Antibody Fv variants against a putative tautomerase

The target was a putative tautomerase from Pseudomonadota: MPHVIIKLYAGRSEAQKHQIAEAVAQAVMASAGSSEAAVSVSIEDVDPEHWNEKVFEPDIRARAETLYKKPGYEPK

The starting Fv, with its heavy chain (HC) and light chain (LC) each numbered sequentially: VH: QVQLVQSGAEVKKPGASVKVSCKASGYTFLISLINWMRQAPGQGLEWMGYIYPKSGRKTYADKFQGRVTFTLDTSISTAYMELSRLRSDDTAVYYCARETYDLTTGEYDMIWGQGTLVTVSS VL: DVVMTQSPLSLPVTLGQPASISCRSSQSLDTWGGISQLHWYLQKPGQSPQLLIYEASKRYSGVPDRFSGSGSGTDFTLKISRVEAEDVGVYYCMQVLGDSRTFGQGTKLEIK

The predicted pose of the binder on its target:
Amino acid sequence: MPHVIIKLYAGRSEAQKHQIAEAVAQAVMASAGSSEAAVSVSIEDVDPEHWNEKVFEPDIRARAETLYKKPGYEPK
Amino acid sequence: QVQLVQSGAEVKKPGASVKVSCKASGYTFLISLINWMRQAPGQGLEWMGYIYPKSGRKTYADKFQGRVTFTLDTSISTAYMELSRLRSDDTAVYYCARETYDLTTGEYDMIWGQGTLVTVSS
Amino acid sequence: DVVMTQSPLSLPVTLGQPASISCRSSQSLDTWGGISQLHWYLQKPGQSPQLLIYEASKRYSGVPDRFSGSGSGTDFTLKISRVEAEDVGVYYCMQVLGDSRTFGQGTKLEIK
Repeated sequence: MPHVIIKLYAGRSEAQKHQIAEAVAQAVMASAGSSEAAVSVSIEDVDPEHWNEKVFEPDIRARAETLYKKPGYEPK
Repeated sequence: QVQLVQSGAEVKKPGASVKVSCKASGYTFLISLINWMRQAPGQGLEWMGYIYPKSGRKTYADKFQGRVTFTLDTSISTAYMELSRLRSDDTAVYYCARETYDLTTGEYDMIWGQGTLVTVSS
Repeated sequence: DVVMTQSPLSLPVTLGQPASISCRSSQSLDTWGGISQLHWYLQKPGQSPQLLIYEASKRYSGVPDRFSGSGSGTDFTLKISRVEAEDVGVYYCMQVLGDSRTFGQGTKLEIK
């Protein structure tokens, strides 16, 4: 049962975030063979000033062994 | 092609409830927000809240919390707004509106229904 | 709650002349990436509101290029370069930051 956590810079409208969640859910259904009912998507807004401390360090750098797609950037 | 058709005008007494329907066509009903607004005679627009049909996730404006309910019948692509314990100052035209965002073009869209006059009088 | 304040509330204009409508919010509507969560609507007499400008400055499809939007932060402006008879109606700004929506009071544009 896939659960996708999306963390974004804050400021996208609710209309846009709903469409992002729908597009991501469809991608998981198509590629992982999951039913729609099995997929959940959450979106968390993150202040850009706190991106490194709240996202990059804990979720990307500290979890490199589970990172199947790496970012093309590195802060600092 | 996107069209929202609302139910007809209603006359209600104070203390009653009203349920306005909003039938959608020309787009995928489940994946667009439905907003509800109202406009008292000679007054400005007032937002009442929205619902996302696929999840049923909804938000009510604080002013209407406890008196308004949004419901759906997805089998006929129809949204409903019910307002209870009506007062004379609830006399207004009530609108539904489809709100969406196109990820490919970056275009925002907001299409309104024709409005439903609800008159509350003794 | 974000309060939206429009001025003027009544705007008589001579046909063919420019018009300008101001909208101010009680807090910034800017987002990361330079997008402002502010839209403009026109309600013609006897009609439902119609979207004119979205995200402060983007013209909705089919809207004439005499309409333009500008501004950021808390201050936004809708301009009509040459007012035509069909432009008569009430103009509303609306904020959509977060999960609530707030309208300005409306600006009634009339031909004098």

All structures and binding changes described here were computed predictions, not measurements.

The first variant was HC K54→H/R57→H, both in CDR-H2. In the starting design, which served as the initial template, HC K54 formed salt bridges with target E22 and E36, and HC R57 paired with target E14. The prediction suggested far poorer binding, and the template was kept. The variant could not be placed reliably on the target, so its contacts are unknown. Histidine is shorter than lysine or arginine and mostly uncharged at neutral pH, which may have made it a poor partner for these glutamates, though either substitution could have dominated.

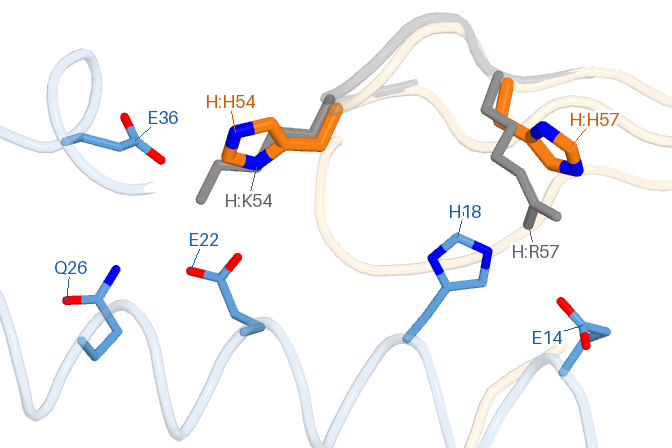
HC K54→H/R57→H laid onto the template's pose near target E14, H18, E22 and E36, with old side chains in gray, new ones in orange and target residues in blue. In every panel, a dashed line is a polar contact in that particular model; the text follows the consensus of the predictions, so the two can differ.

Next came HC Y101→F/LC T31→N. HC Y101, in CDR-H3, lay against the target's helical residues A15 and Q16, while LC T31, in CDR-L1, rested on the target's loop residue G11. Predicted affinity fell sharply relative to the template. No dependable binding geometry emerged. The missing tyrosine hydroxyl may have mattered, or asparagine may have fitted badly against the loop.

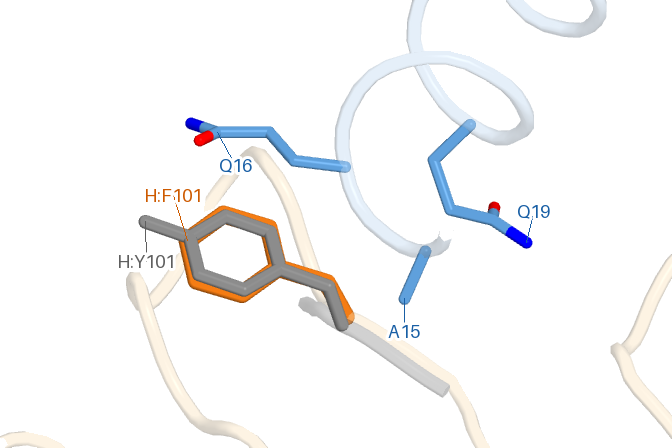
HC Y101→F with target A15, Q16 and Q19.

HC Y52→F/Y101→Q changed the CDR-H2 tyrosine that leaned on target H18, along with the tyrosine over target A15 and Q16. In the predicted ranking, this pair stood far below the template. Its position on the target was too uncertain to interpret. A flexible, polar glutamine is plausibly a poor replacement for a broad ring on a helix surface, but the loss of the hydroxyl at HC 52 could also have contributed.

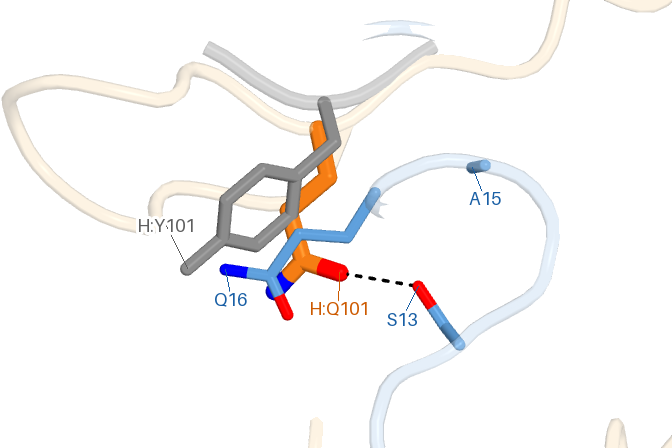
HC Y101→Q with target S13, A15 and Q16.

LC G33→D/V96→D put aspartates into CDR-L1 and CDR-L3, at positions that had no consistent contact with the target. With these substitutions the modelled complex seemed more tightly bound, and the variant became the template. LC D33 only grazed target R12, and LC D96 brushed target S13. Across the interface, HC Y50 gained a hydrogen bond to target E14 and HC Y52 gained one to target E22, while HC L33 lost its packing against target H18. Negative charge near the target's arginine may have helped, as may the resettling of the heavy chain, but neither aspartate can be credited alone.

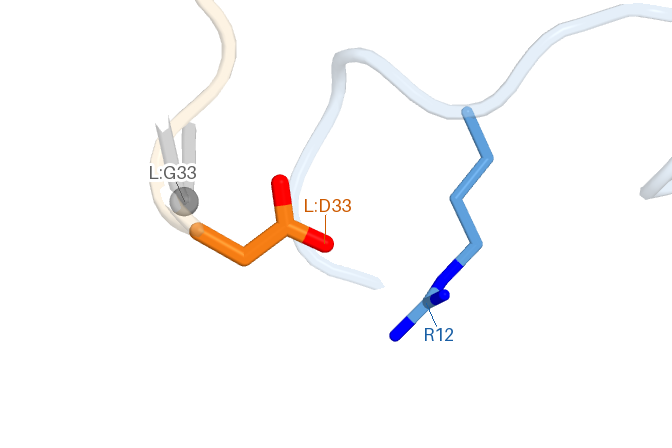
LC G33→D with target R12.

HC Y101→T/LC D96→E replaced the ring on target A15 and Q16 and lengthened the new acidic side chain beside target S13. The binder was predicted to underperform the template by a wide margin, and it had no trustworthy placement from which to read contacts. Threonine probably covers less of the helix than tyrosine does, and glutamate may have been too long for the space at LC 96.

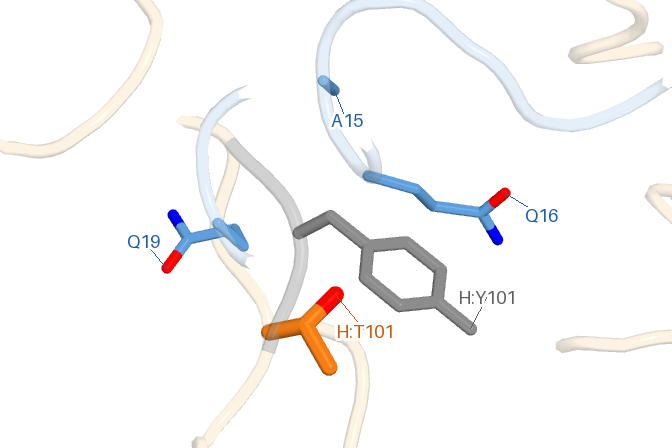
HC Y101→T with target A15, Q16 and Q19.

HC Y52→V/Y101→I exchanged both tyrosines for branched aliphatic residues. In the template, HC Y52 lay against target H18 and E22 and hydrogen-bonded to the latter, and HC Y101 still covered target A15 and Q16. The calculation pointed to much poorer binding, without settling on a bound arrangement. Valine and isoleucine offer neither a flat ring nor a hydroxyl, so hydrophobicity alone appears insufficient at one or both of these positions.

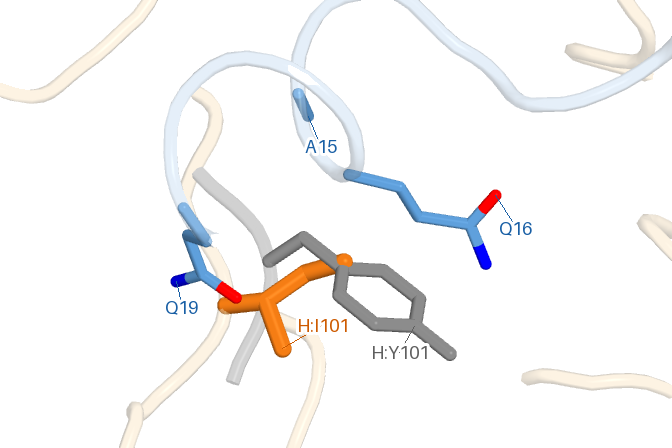
HC Y101→I with target A15, Q16 and Q19.

HC L33→T was a single substitution in CDR-H1, where the leucine sat against target E14 and A15. Computed affinity decreased compared with the template. The threonine made only glancing contact with target A15 and H18. HC Y50 gained a hydrogen bond to target H18, and LC G98 gained a backbone hydrogen bond with target E14, but HC Y52 lost its bond to target E22, and LC T31 and Q37 lost their hold on target G11. Leucine's nonpolar bulk likely fills the space over the helix in a way that also seats the neighbouring loops.

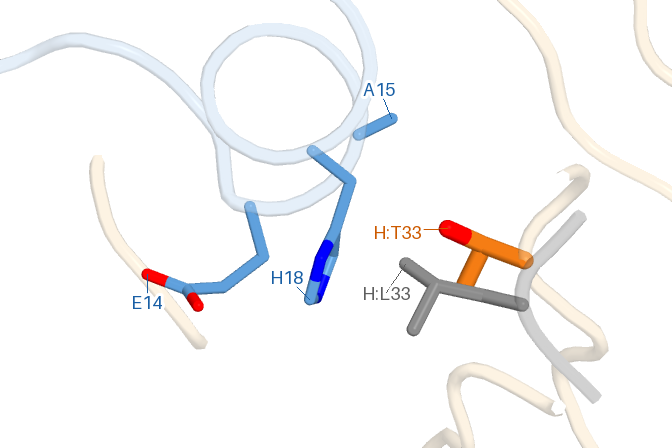
HC L33→T with target E14, A15 and H18.

HC R57→Q/LC W32→Y altered the arginine paired with target E14 and the CDR-L1 tryptophan resting on target Y9. This variant roughly matched the template in predicted binding and was not carried forward. HC Q57 had no salt bridge and only skimmed target H18, while LC Y32 stayed on target Y9 and also reached target P48. HC L33 regained contact with target H18, and HC Y50 lost its hydrogen bond to target E14. Either both substitutions were tolerated, or a gain from one offset a loss from the other.

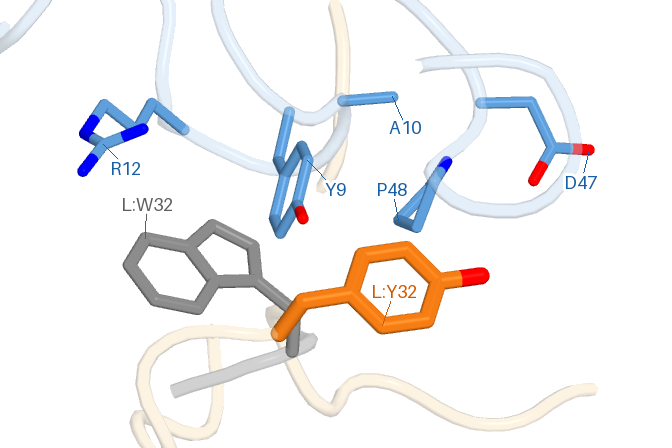
LC W32→Y with target Y9, A10, R12, D47 and P48.

HC Y52→H/R57→S shortened the CDR-H2 side chains that engaged target H18 and E22 (the tyrosine) and target E14 (the arginine). The predicted complex seemed more loosely bound than the template's. HC H52 kept its contact with target H18 but no longer reached E22, and HC S57 traded the salt bridge for a faint touch on target H18. A new hydrogen bond from HC T100 to target Q19 apparently did not make up for the weaker grip on the glutamates.

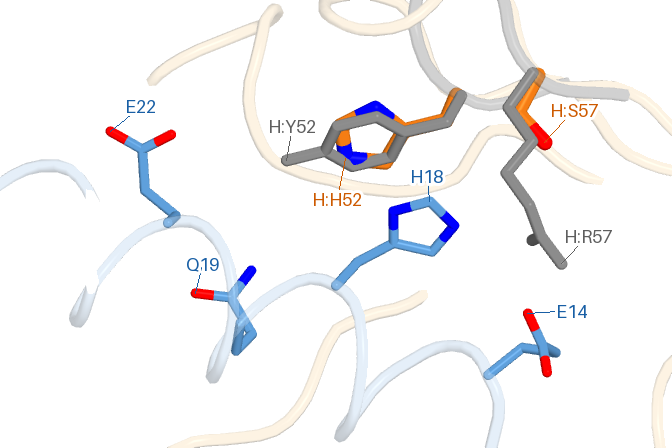
HC Y52→H/R57→S with target E14, H18, Q19 and E22.

HC I31→S/LC W32→M changed a CDR-H1 residue whose backbone hydrogen-bonded to target Q19, together with the tryptophan on target Y9. As modelled, the binder underperformed the template. The contacts do not explain why: HC S31 kept the backbone bond, LC M32 lay against target Y9 and P48, and HC L33 picked up target H18. Isoleucine's bulk or the rigidity of an aromatic ring at LC 32 may have been missed.

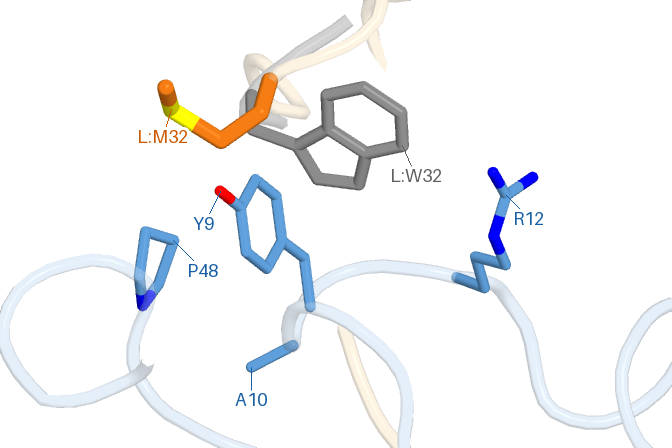
LC W32→M with target Y9, A10, R12 and P48.

HC Y52→L changed only the tyrosine that contacted target H18 and hydrogen-bonded to target E22. The prediction indicated poorer binding than the template's. Leucine still rested on target H18 but made no contact with E22, and neighbouring HC K54 also stopped packing against that glutamate. Histidine at this position had likewise kept target H18 and lost E22, which suggests that tyrosine suits the site because its ring covers one residue while its hydroxyl reaches the other, a helical turn away.

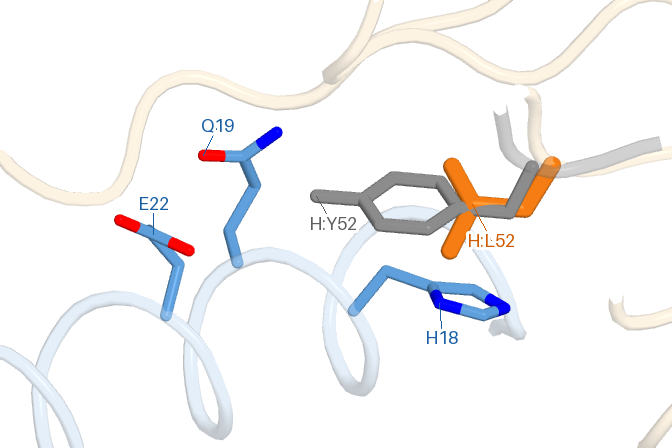
HC Y52→L with target H18, Q19 and E22.

HC I31→Y/Y101→T added a ring at the position whose backbone bonded to target Q19 and removed the ring over target A15 and Q16. Expected affinity dropped far below that of the template, and the variant's placement was unresolved. Tyrosine may have crowded HC 31. However, every variant that replaced HC Y101 had fared this way whatever accompanied it, making that substitution the likelier cause.

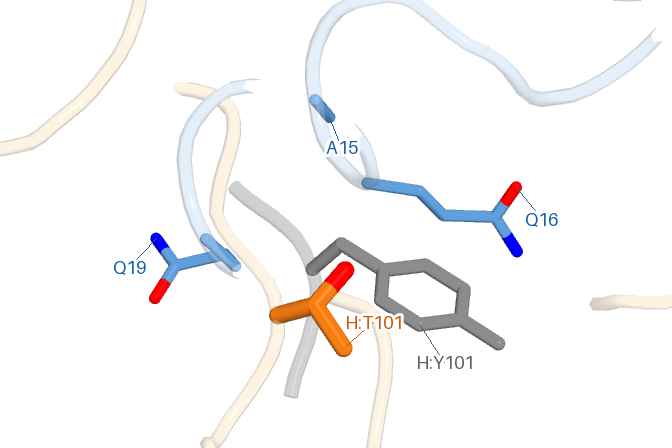
HC Y101→T with target A15, Q16 and Q19.

LC L97→F enlarged a CDR-L3 residue that only just reached target G11. In predicted binding it ranked above the template and took its place. The phenylalanine lay against both target A10 and G11. Elsewhere, HC L33 and Y50 came to pack against target H18, with HC Y50 also hydrogen-bonding to it. Alanine and glycine leave a loop's backbone exposed, and a flat ring probably covers such a surface better than a branched leucine can.

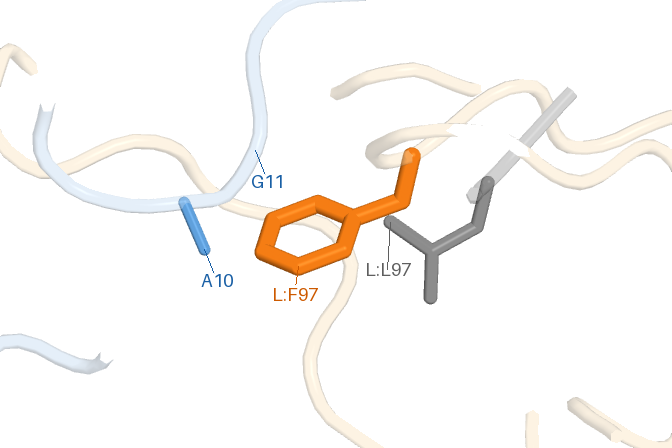
LC L97→F with target A10 and G11.

HC Y50→E/LC D99→S changed residues around target E14. HC Y50, in CDR-H2, packed against and hydrogen-bonded to target E14 and H18, and LC D99, in CDR-L3, lay against target E14. The modelled complex seemed more tightly bound, and this variant became the template. Both new residues touched target E14, but HC E50 gave up the tyrosine's hydrogen bonds and placed a like charge close to that glutamate, so the contacts do not readily account for the gain. Removing the negative charge at LC 99 may have outweighed adding one at HC 50, but neither substitution was examined alone.

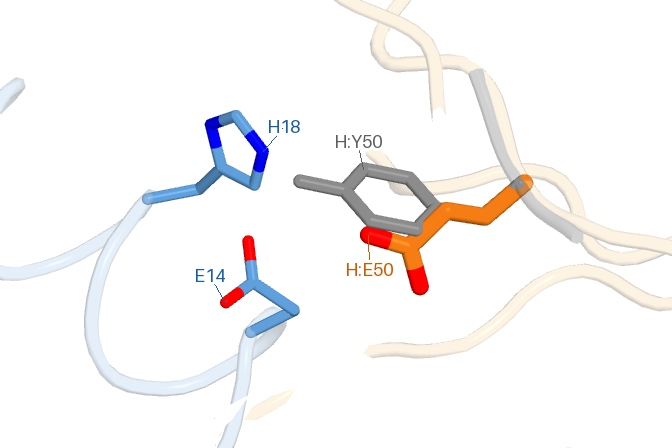
HC Y50→E with target E14 and H18.

LC D33→P replaced the CDR-L1 aspartate, which by now formed a salt bridge with target R12. The binder was predicted to fall short of the template. Proline made only marginal contact with the arginine, and LC Q37 lost its hydrogen bond to the backbone of target G11. The lost charge pair is a likely reason, although proline's constrained backbone may also have reshaped the loop.

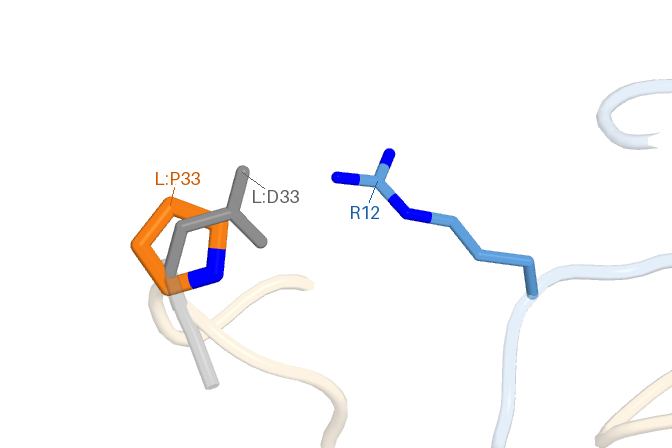
LC D33→P with target R12.

The best design overall carried HC Y50→E and LC G33→D/V96→D/L97→F/D99→S. It was predicted to bind far better than the start, with moderate confidence in its modelled interface. Its sequence was: VH: QVQLVQSGAEVKKPGASVKVSCKASGYTFLISLINWMRQAPGQGLEWMGEIYPKSGRKTYADKFQGRVTFTLDTSISTAYMELSRLRSDDTAVYYCARETYDLTTGEYDMIWGQGTLVTVSS VL: DVVMTQSPLSLPVTLGQPASISCRSSQSLDTWDGISQLHWYLQKPGQSPQLLIYEASKRYSGVPDRFSGSGSGTDFTLKISRVEAEDVGVYYCMQDFGSSRTFGQGTKLEIK

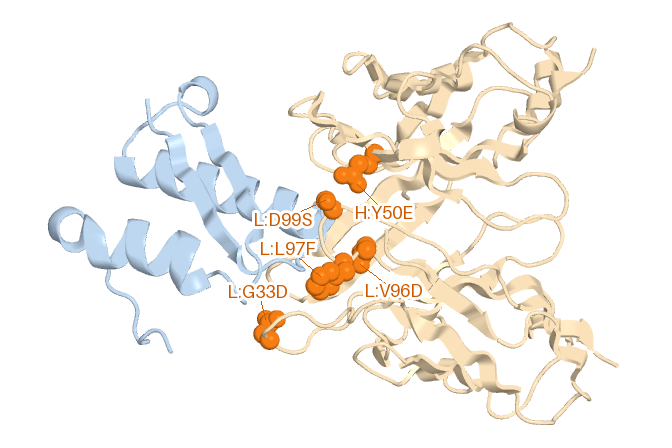
The whole final complex, with the target in pale blue, the binder in pale orange and the side chains that differ from the start as orange spheres.

Along the target helix from E14 to E22, the predictions favor substantial side chains that lie against its surface. The strongest pattern is tyrosine at HC 101, over target A15 and Q16, although it was only ever replaced alongside another residue. Single substitutions support tyrosine over leucine at HC 52, spanning target H18 and E22, and leucine over threonine at HC 33, on target E14 and A15. Positive charges at HC 54 and 57 complement the target's glutamates, though HC R57 could be exchanged for glutamine at no net predicted cost when paired with LC W32→Y.

Along target Y9 to S13, the predictions favor phenylalanine at LC 97 over target A10 and G11, aspartate at LC 33 facing target R12, and probably an aromatic residue at LC 32 against target Y9. LC Q37 and G98 add hydrogen bonds to the target's backbone in this region. LC D96, LC S99 and HC E50 belong to the favored design, but each arrived as half of a pair, so their individual worth is uncertain. The changes to avoid, on these predictions, are replacing HC Y101, shrinking HC Y52 or L33, turning both HC K54 and R57 into histidine, and putting proline at LC 33.